Engineer: The target is the PINc domain of PhoH2 from Mycolicibacterium smegmatis: RTYVLDTSVLLSDPWACTRFAEHEVVVPLVVISELEAKRHHHELGWFARQALRMFDDMRLEHGRLDQPVPVGTQGGTLHVELNHSDPSVLPAGFRNDSNDARILTVAANLAAEGKHVTLVSKDIPLRV

The starting binder is this nanobody: EVQLVESGGGVVQPGGSLRLSCAASGFTFSKYTMSWVRQAPGKGPEWVSSIFATDGDTLYADSVKGRFTISRDNSKNTLYLQMNSLRPEDTALYYCARDIVIKINDLPQSFIRHSSQGTLVTVSS

Folding the sequences together gives this model.
């Protein structure tokens, strides 16, 4: 299966990409940008820096992250998705310039290839 | 030309069973996630079930879990819906479609629009 992680997941658990067993983990490029924007945030900065450090360590070990690299102990993979940004896969009401819409668009493009995609997010529970 | 033709609808009593079929042509059936959607009289479309292309996993709306089974036969370009323990609230026009389905956490989200004539299922005494 394929899991697309949004920024809120990594800000809650910087090592979340290692927790999906044998499955494919996808981090949209916009998520990396949002983590960079939070690097010096008074509450979230530590979590953003740990997630970014983890990606930096993986890039150093494997050379690049835009192709699948191994994660965890059960045969899982991770990559940073630079593509799959065609907004026409979604109805017009879901298309906008927001980072949430960009993350959803990546998930929808992967699903359009027939993959079983789950978008993992913490934002909805945090709106209480 | 993409064509999807549903069949197998009819009138059944509560507790009955029906098997719907959807014959597909004009595209590579095995590459696409397929869904069943229903529309009850006077209501909007309701996603029922999906079967993924890559792993064959299935998803169901809570209202039909345990009663309905989606399946596909890629060699016959055919999608199926086995409907058991039918209830009056299952009365609807049922249609199949190529779909884009994402789970957002535990919740399936279908981005399908109505794409065929469908087959009518009526569950009544």
């Amino acid at each position: 299966r394929t899991y697309v992680l949004d920024t809120s997941v990594l800000l809650s658990d910087p090592w979340a990409c290692t927790r999906f067993a044998e499955h494919e983990v996808v981090v949209p490029l916009v998520v990396i940008s949002e983590l960079e924007a939070k690097r010096h945030h008074h509450e979230l900065g530590w979590f953003a820096r740990q997630a970014l450090r983890m990606f930096d360590d993986m890039r150093l070990e494997h050379g690049r992250l835009d192709q699948p690299v191994p994660v965890g102990t059960q045969g899982g993979t991770l990559h940073v998705e630079l593509n799959h940004s065609d907004p026409s896969v979604l109805p017009a009401g879901f298309r906008n310039d927001s980072n949430d819409a960009r993350i959803l668009t990546v998930a929808a493009n992967l699903a359009a290839e027939g993959k079983h995609v789950t978008l993992v997010s913490k934002d909805i529970p945090l709106r209480v | 030309e993409v064509q999807l033709v549903e069949s197998g609808g009819g009138v059944v009593q509560p507790g009955g069973s029906l098997r719907l079929s959807c014959a597909a042509s004009g595209f590579t059936f095995s590459k696409y996630t397929m869904s069943w959607v229903r529309q009850a009289p006077g209501k909007g479309p309701e996603w029922v079930s999906s079967i993924f292309a890559t792993d064959g996993d299935t998803l169901y709306a809570d209202s039909v879990k345990g009663r309905f089974t989606i399946s596909r036969d890629n060699s016959k370009n055919t999608l199926y819906l086995q409907m058991n323990s039918l209830r009056p609230e299952d009365t609807a026009l049922y249609y199949c479609a190529r779909d884009i389905v994402i789970k957002i956490n535990d919740l399936p989200q279908s981005f399908i629009r109505h794409s065929s004539q469908g087959t009518l299922v009526t569950v009544s005494s």

Where do they meet?

Analyst: All structures and binding effects here are computed predictions rather than measurements. Numbering is sequential along each chain, with no antibody scheme. Binder Lys103 and Asn105 pair backbone to backbone with a target strand at Val117 and Leu119. Beside it, binder Ile100, Ile102 and Phe111 cover a hydrophobic patch, while binder residues 52 to 57 meet the target loop from Gly114 to His116.

Engineer: What does p.Ile102Val + p.Ser110Thr + p.Phe111Trp do to the binder?

Analyst: Ile102 rests on target Ala107 and Ala108, Phe111 on target Leu90, Pro91 and Phe94, and Ser110 has no steady partner. Predicted affinity decreases sharply, and no reliable pose emerges. Valine may underfill the patch or tryptophan crowd it, but the trial cannot separate them.

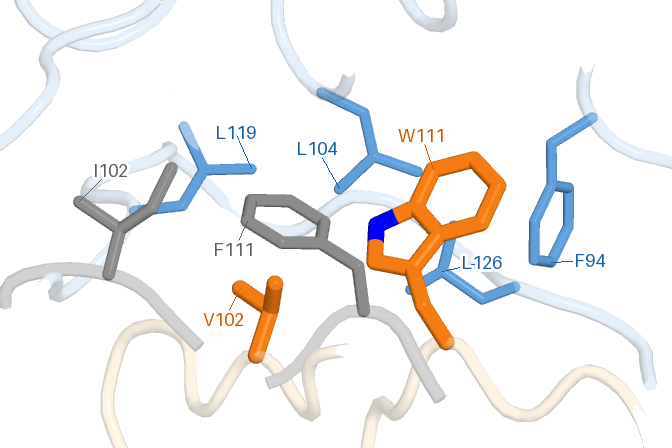
Binder p.Phe111Trp and p.Ile102Val, old side chains gray and new ones orange, with target Phe94, Leu104, Leu119 and Leu126 in blue. In every panel, a dashed line is a polar contact in that particular model; the description keeps to bonds found in a majority of the models.

Engineer: And p.Lys103His?

Analyst: Besides pairing with the strand, Lys103 lies against target His116 and Thr118. The mutation is strongly disfavored by the calculation, leaving the binder's placement uncertain. A rigid ring may fit poorly where a flexible chain lay.

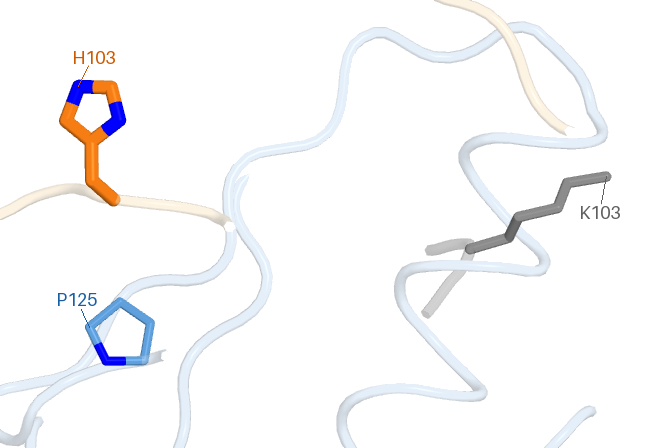
Binder p.Lys103His with target Pro125.

Engineer: What about p.Ala53Gly?

Analyst: Ala53 touches target Gly114 and shares a backbone hydrogen bond with it. Predicted affinity is essentially unchanged, so the parent sequence, the best so far, stays. Glycine keeps the bond without the packing, suggesting the methyl group is dispensable.

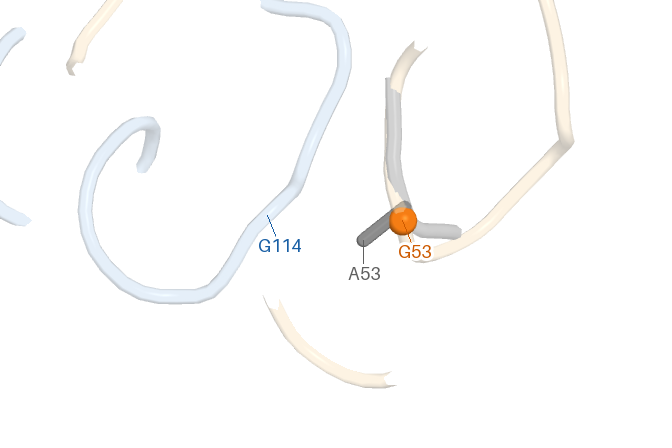
Binder p.Ala53Gly with target Gly114.

Engineer: How does p.Phe52His + p.Asp57Ala + p.Asn105Gln fare?

Analyst: Phe52 leans on target Lys115 and His116. Asp57 forms a salt bridge with target Arg1 and a hydrogen bond with His116, while Asn105 bonds to the target backbone at Leu119 and Ser121. The trial comes out far behind in the prediction, with no dependable pose. Disturbing both loop and strand contacts may be too much.

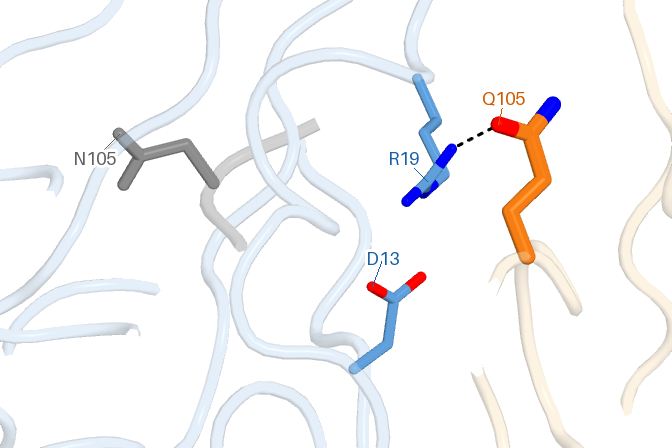
Binder p.Asn105Gln with target Asp13 and Arg19.

Engineer: What happens with p.Ile104Tyr?

Analyst: Ile104 only grazes target Leu119. The modelled interaction holds level, and the mutation is not kept. Tyrosine reaches target Leu119, Ser121, Asp123, Ile124 and Pro125 and adds hydrogen bonds. The cost of burying polar groups may cancel that gain.

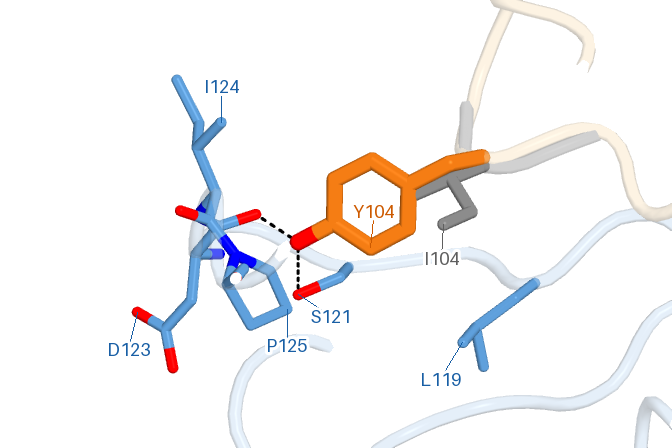
Binder p.Ile104Tyr with target Leu119, Ser121, Asp123, Ile124 and Pro125.

Engineer: And p.Lys103Glu?

Analyst: This is again the lysine lying on target His116 and Thr118. Predicted affinity increases, and this becomes the parent sequence. Glutamate keeps the strand pairing and the contact with target Thr118, and hydrogen-bonds to His116. Unlike histidine it is slender and flexible, and its negative charge probably suits the nearby target Arg1 better than lysine's positive one.

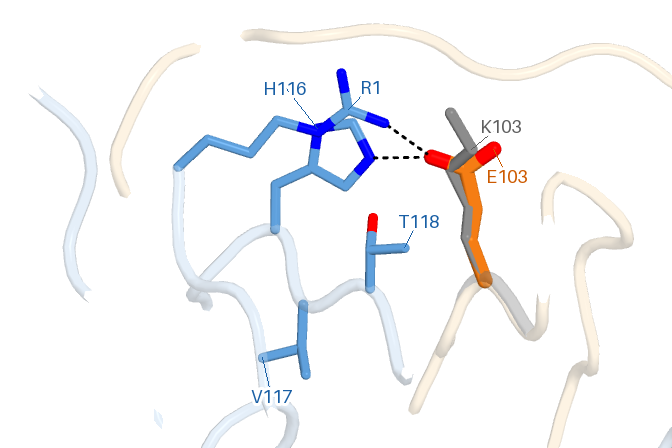
Binder p.Lys103Glu with target Arg1, His116, Val117 and Thr118.

Engineer: What comes of p.Leu59Val + p.Ile100Met + p.Val101Ile?

Analyst: Ile100 sits against target Val89, Ala108, Ala111 and Ala112. Leu59 brushes target His116, and Val101 target Ala111 and Val117. The modelled interaction gets much weaker, and the binder finds no convincing position. All three remain hydrophobic, so shape is the likely problem, though no single mutation can be blamed.

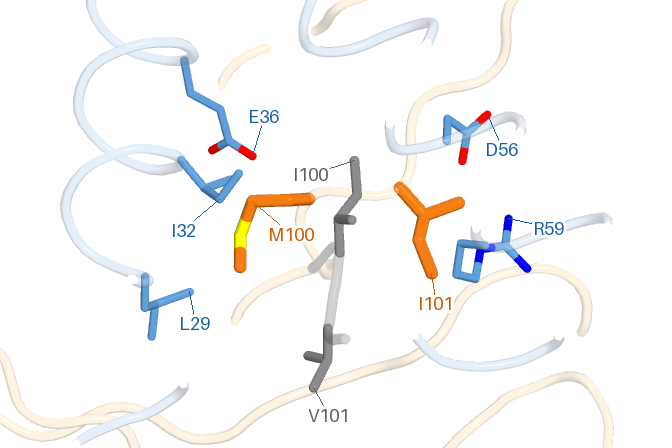
Binder p.Ile100Met and p.Val101Ile with target Leu29, Ile32, Glu36, Asp56 and Arg59.

Engineer: How about p.Lys31Ser?

Analyst: Lys31 makes only glancing contact with target Glu113 and Gly114. The calculation heavily disfavors the mutation and yields no trustworthy pose. Such light contacts do not explain so large a loss.

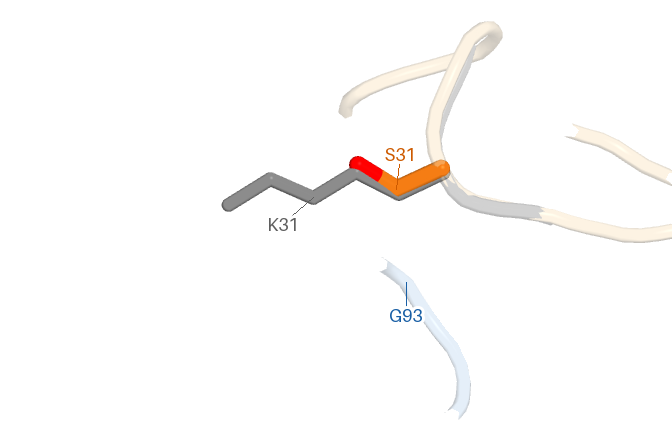
Binder p.Lys31Ser with target Gly93.

Engineer: And p.Ile102Leu?

Analyst: Ile102 lies on the target helix at Ala107 and Ala108. Predicted affinity decreases steeply, with no settled placement. Leucine is the same size but branches farther from the backbone, so shape seems to matter in this parent sequence.

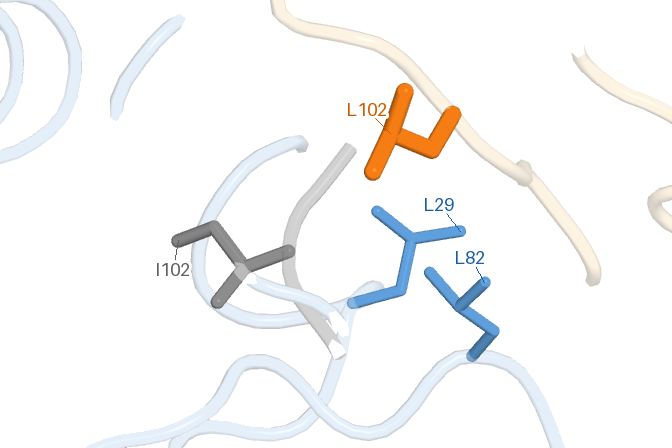
Binder p.Ile102Leu with target Leu29 and Leu82.

Engineer: What does p.Lys31Ser + p.Ala53Gly + p.Asp55Glu give?

Analyst: Lys31 skims target Glu113 and Gly114, Ala53 bonds to that glycine, and Asp55 just reaches target Arg1 and His116. The trial comes out behind in the prediction. Ser31 keeps the light contacts, Gly53 keeps the bond, and Glu55 adds one to the backbone of target Arg1. These contacts leave the loss unexplained, but show that Ser31 does not always cost the pose.

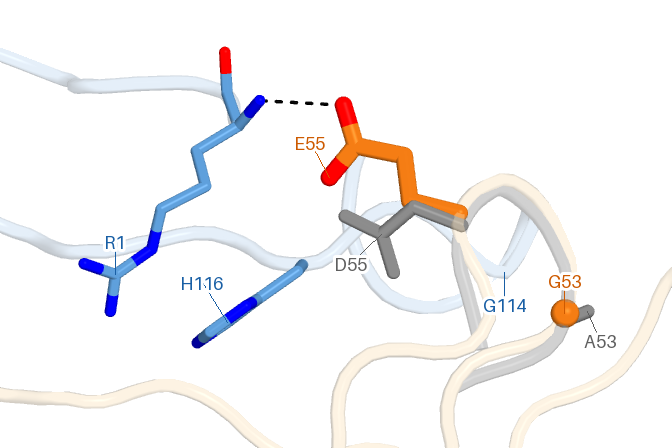
Binder p.Ala53Gly and p.Asp55Glu with target Arg1, Gly114 and His116.

Engineer: And p.Ser30Glu + p.Ile102Phe + p.Asn105Gly?

Analyst: Ser30 has no regular partner, Ile102 touches target Ala107 and Ala108, and Asn105 bonds to target Leu119 and Ser121. The modelled interaction gets slightly stronger, and all three mutations are carried forward. Phe102 spreads to target Leu104, Ala111 and Val117 as well. Gly105 retains only the backbone bond to target Leu119, and Glu30 stays free. Fuller hydrophobic coverage is a plausible reason, though it is not isolated.

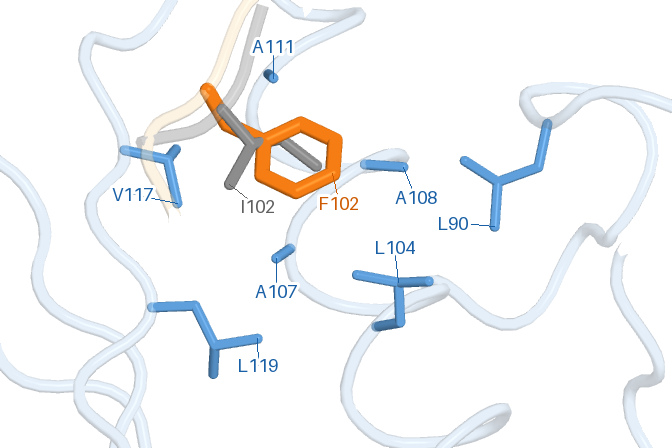
Binder p.Ile102Phe with target Leu104, Ala107, Ala108, Ala111 and Val117.

Engineer: What about p.Asp106Asn?

Analyst: Asp106 has no lasting target contact. The prediction is about even, so the parent sequence stands. Asn106 merely brushes target Arg127, suggesting that this charge matters little.

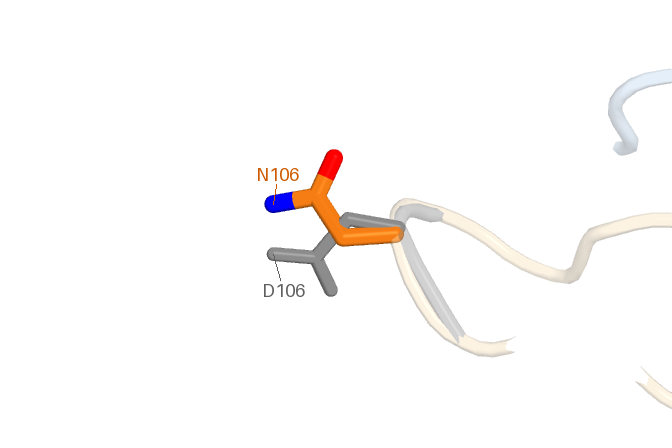
Binder p.Asp106Asn, with no target residue near enough to draw.

Engineer: How does p.Lys31Ser + p.Ala53Gly + p.Phe102Leu compare?

Analyst: Lys31 and Ala53 sit by target Gly114, while Phe102 spans the helix and strand. Predicted affinity decreases slightly. Ser31 and Gly53 stay by the loop, and Leu102 keeps target Leu104, Ala107 and Ala108 but loses Ala111 and Val117. Shorter reach may explain the dip. Ser31 and Leu102 each cost far more alone, so their effects appear to depend on the surrounding sequence.

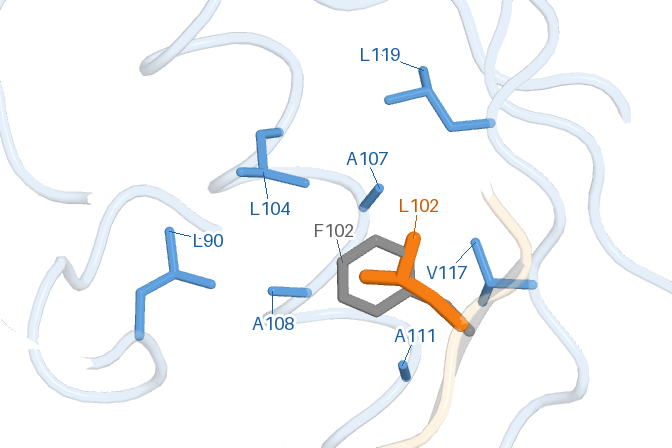
Binder p.Phe102Leu with target Leu104, Ala107, Ala108, Ala111 and Val117.

Engineer: And p.Gly105Asn + p.Phe111Trp + p.Arg113Gln?

Analyst: Gly105 pairs with target Leu119, Phe111 covers target Leu90, Pro91 and Phe94, and Arg113 bonds to the target backbone at Ser88 and Val89. The combination falls far behind in the prediction and cannot be placed reliably. Both trials containing Trp111 lose the pose, which casts suspicion on the larger ring without proving it responsible.

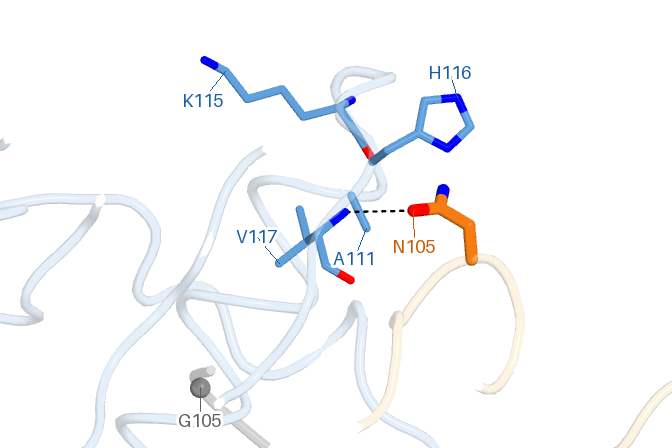
Binder p.Gly105Asn with target Ala111, Lys115, His116 and Val117.

Engineer: What happens with p.Thr54Asp + p.Asp57Gly + p.Gln109Val?

Analyst: Thr54 hydrogen-bonds to target Gly114 and Asp57 to target His116, while Gln109 grazes target Val128. The calculation shows no real preference, so none is kept. Asp54 holds the backbone bond and touches target Lys115, while Gly57 and Val109 make little or no contact. Binder Asp55 takes over the bond to target His116, perhaps compensating.

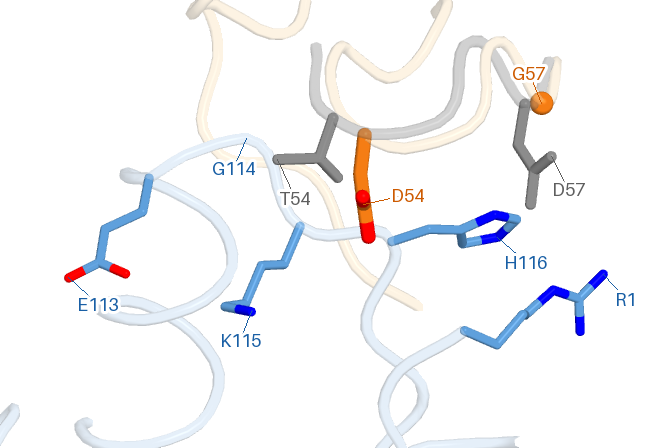
Binder p.Thr54Asp and p.Asp57Gly with target Arg1, Gly114, Lys115 and His116.

Engineer: And p.Ala53Gly + p.Asp106Asn + p.Pro108Val?

Analyst: Of these, only Ala53 steadily contacts the target, at Gly114. The trial is slightly favored by the calculation and becomes the parent sequence. Gly53 keeps the backbone bond, while Asn106 and Val108 find no stable partner, so contacts do not explain the gain. Removing proline might relax the binder's loop, but that mutation is not isolated.

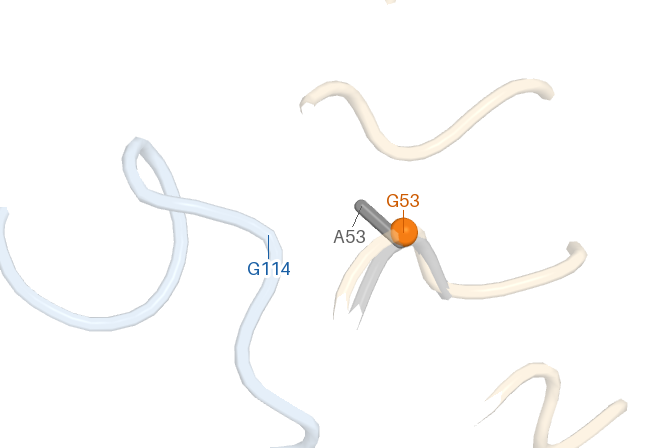
Binder p.Ala53Gly with target Gly114.

Engineer: What about p.Gly105Asn + p.Val108Pro + p.Arg113His?

Analyst: Gly105 bonds to target Leu119, Arg113 to target Ser88, and Val108 has no steady partner. Predicted affinity hardly moves, and the parent sequence stays. Asn105 regains the bond to target Ser121, His113 touches and bonds to target Val89, and Pro108 remains free. Contacts lost elsewhere, with target Thr118, Arg127 and Val128, may offset the additions.

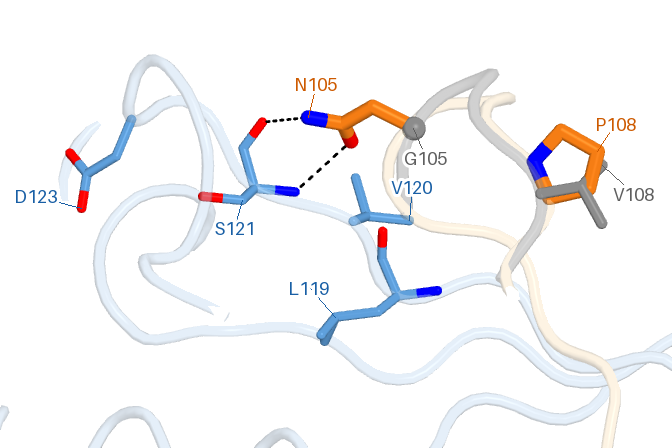
Binder p.Gly105Asn and p.Val108Pro with target Leu119, Val120, Ser121 and Asp123.

Engineer: Which design is best overall?

Analyst: The predictions favor this one: EVQLVESGGGVVQPGGSLRLSCAASGFTFEKYTMSWVRQAPGKGPEWVSSIFGTDGDTLYADSVKGRFTISRDNSKNTLYLQMNSLRPEDTALYYCARDIVFEIGNLVQSFIRHSSQGTLVTVSS

It carries p.Ser30Glu + p.Ala53Gly + p.Ile102Phe + p.Lys103Glu + p.Asn105Gly + p.Asp106Asn + p.Pro108Val. It comes out far ahead of the start in the prediction, with moderate confidence in its interface.

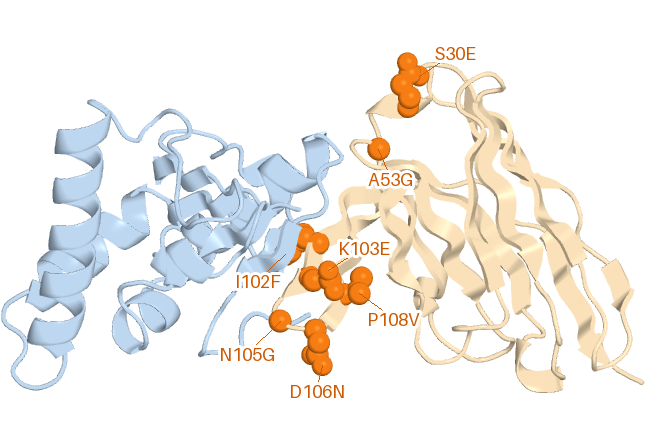
The whole final complex, target pale blue and binder pale orange, with side chains that differ from the start as orange spheres.

Engineer: So what does this target want from a binder?

Analyst: The predictions favor backbone pairing from binder positions 103 and 105 to target Val117 and Leu119. Position 105 accepts glycine or asparagine. Position 103 prefers glutamate, which hydrogen-bonds to target His116 and Thr118 and is the only gain traced to a single mutation.

They also favor closely fitting hydrophobic side chains: Ile100 against the target helices, Phe102 bridging helix and strand, and Phe111 over target Leu90, Pro91 and Phe94. At the target loop, binder Phe52 supplies aromatic packing, the backbone at 53 and 54 bonds to target Gly114, and an aspartate engages target His116.

The calculation argues against binder His103 and, depending on context, Leu102 and Ser31. Trp111, Met100 and Val102 are suspect, but only from combined mutations. Conservative swaps can be costly here, and extra contacts alone, as with Tyr104, need not increase predicted affinity.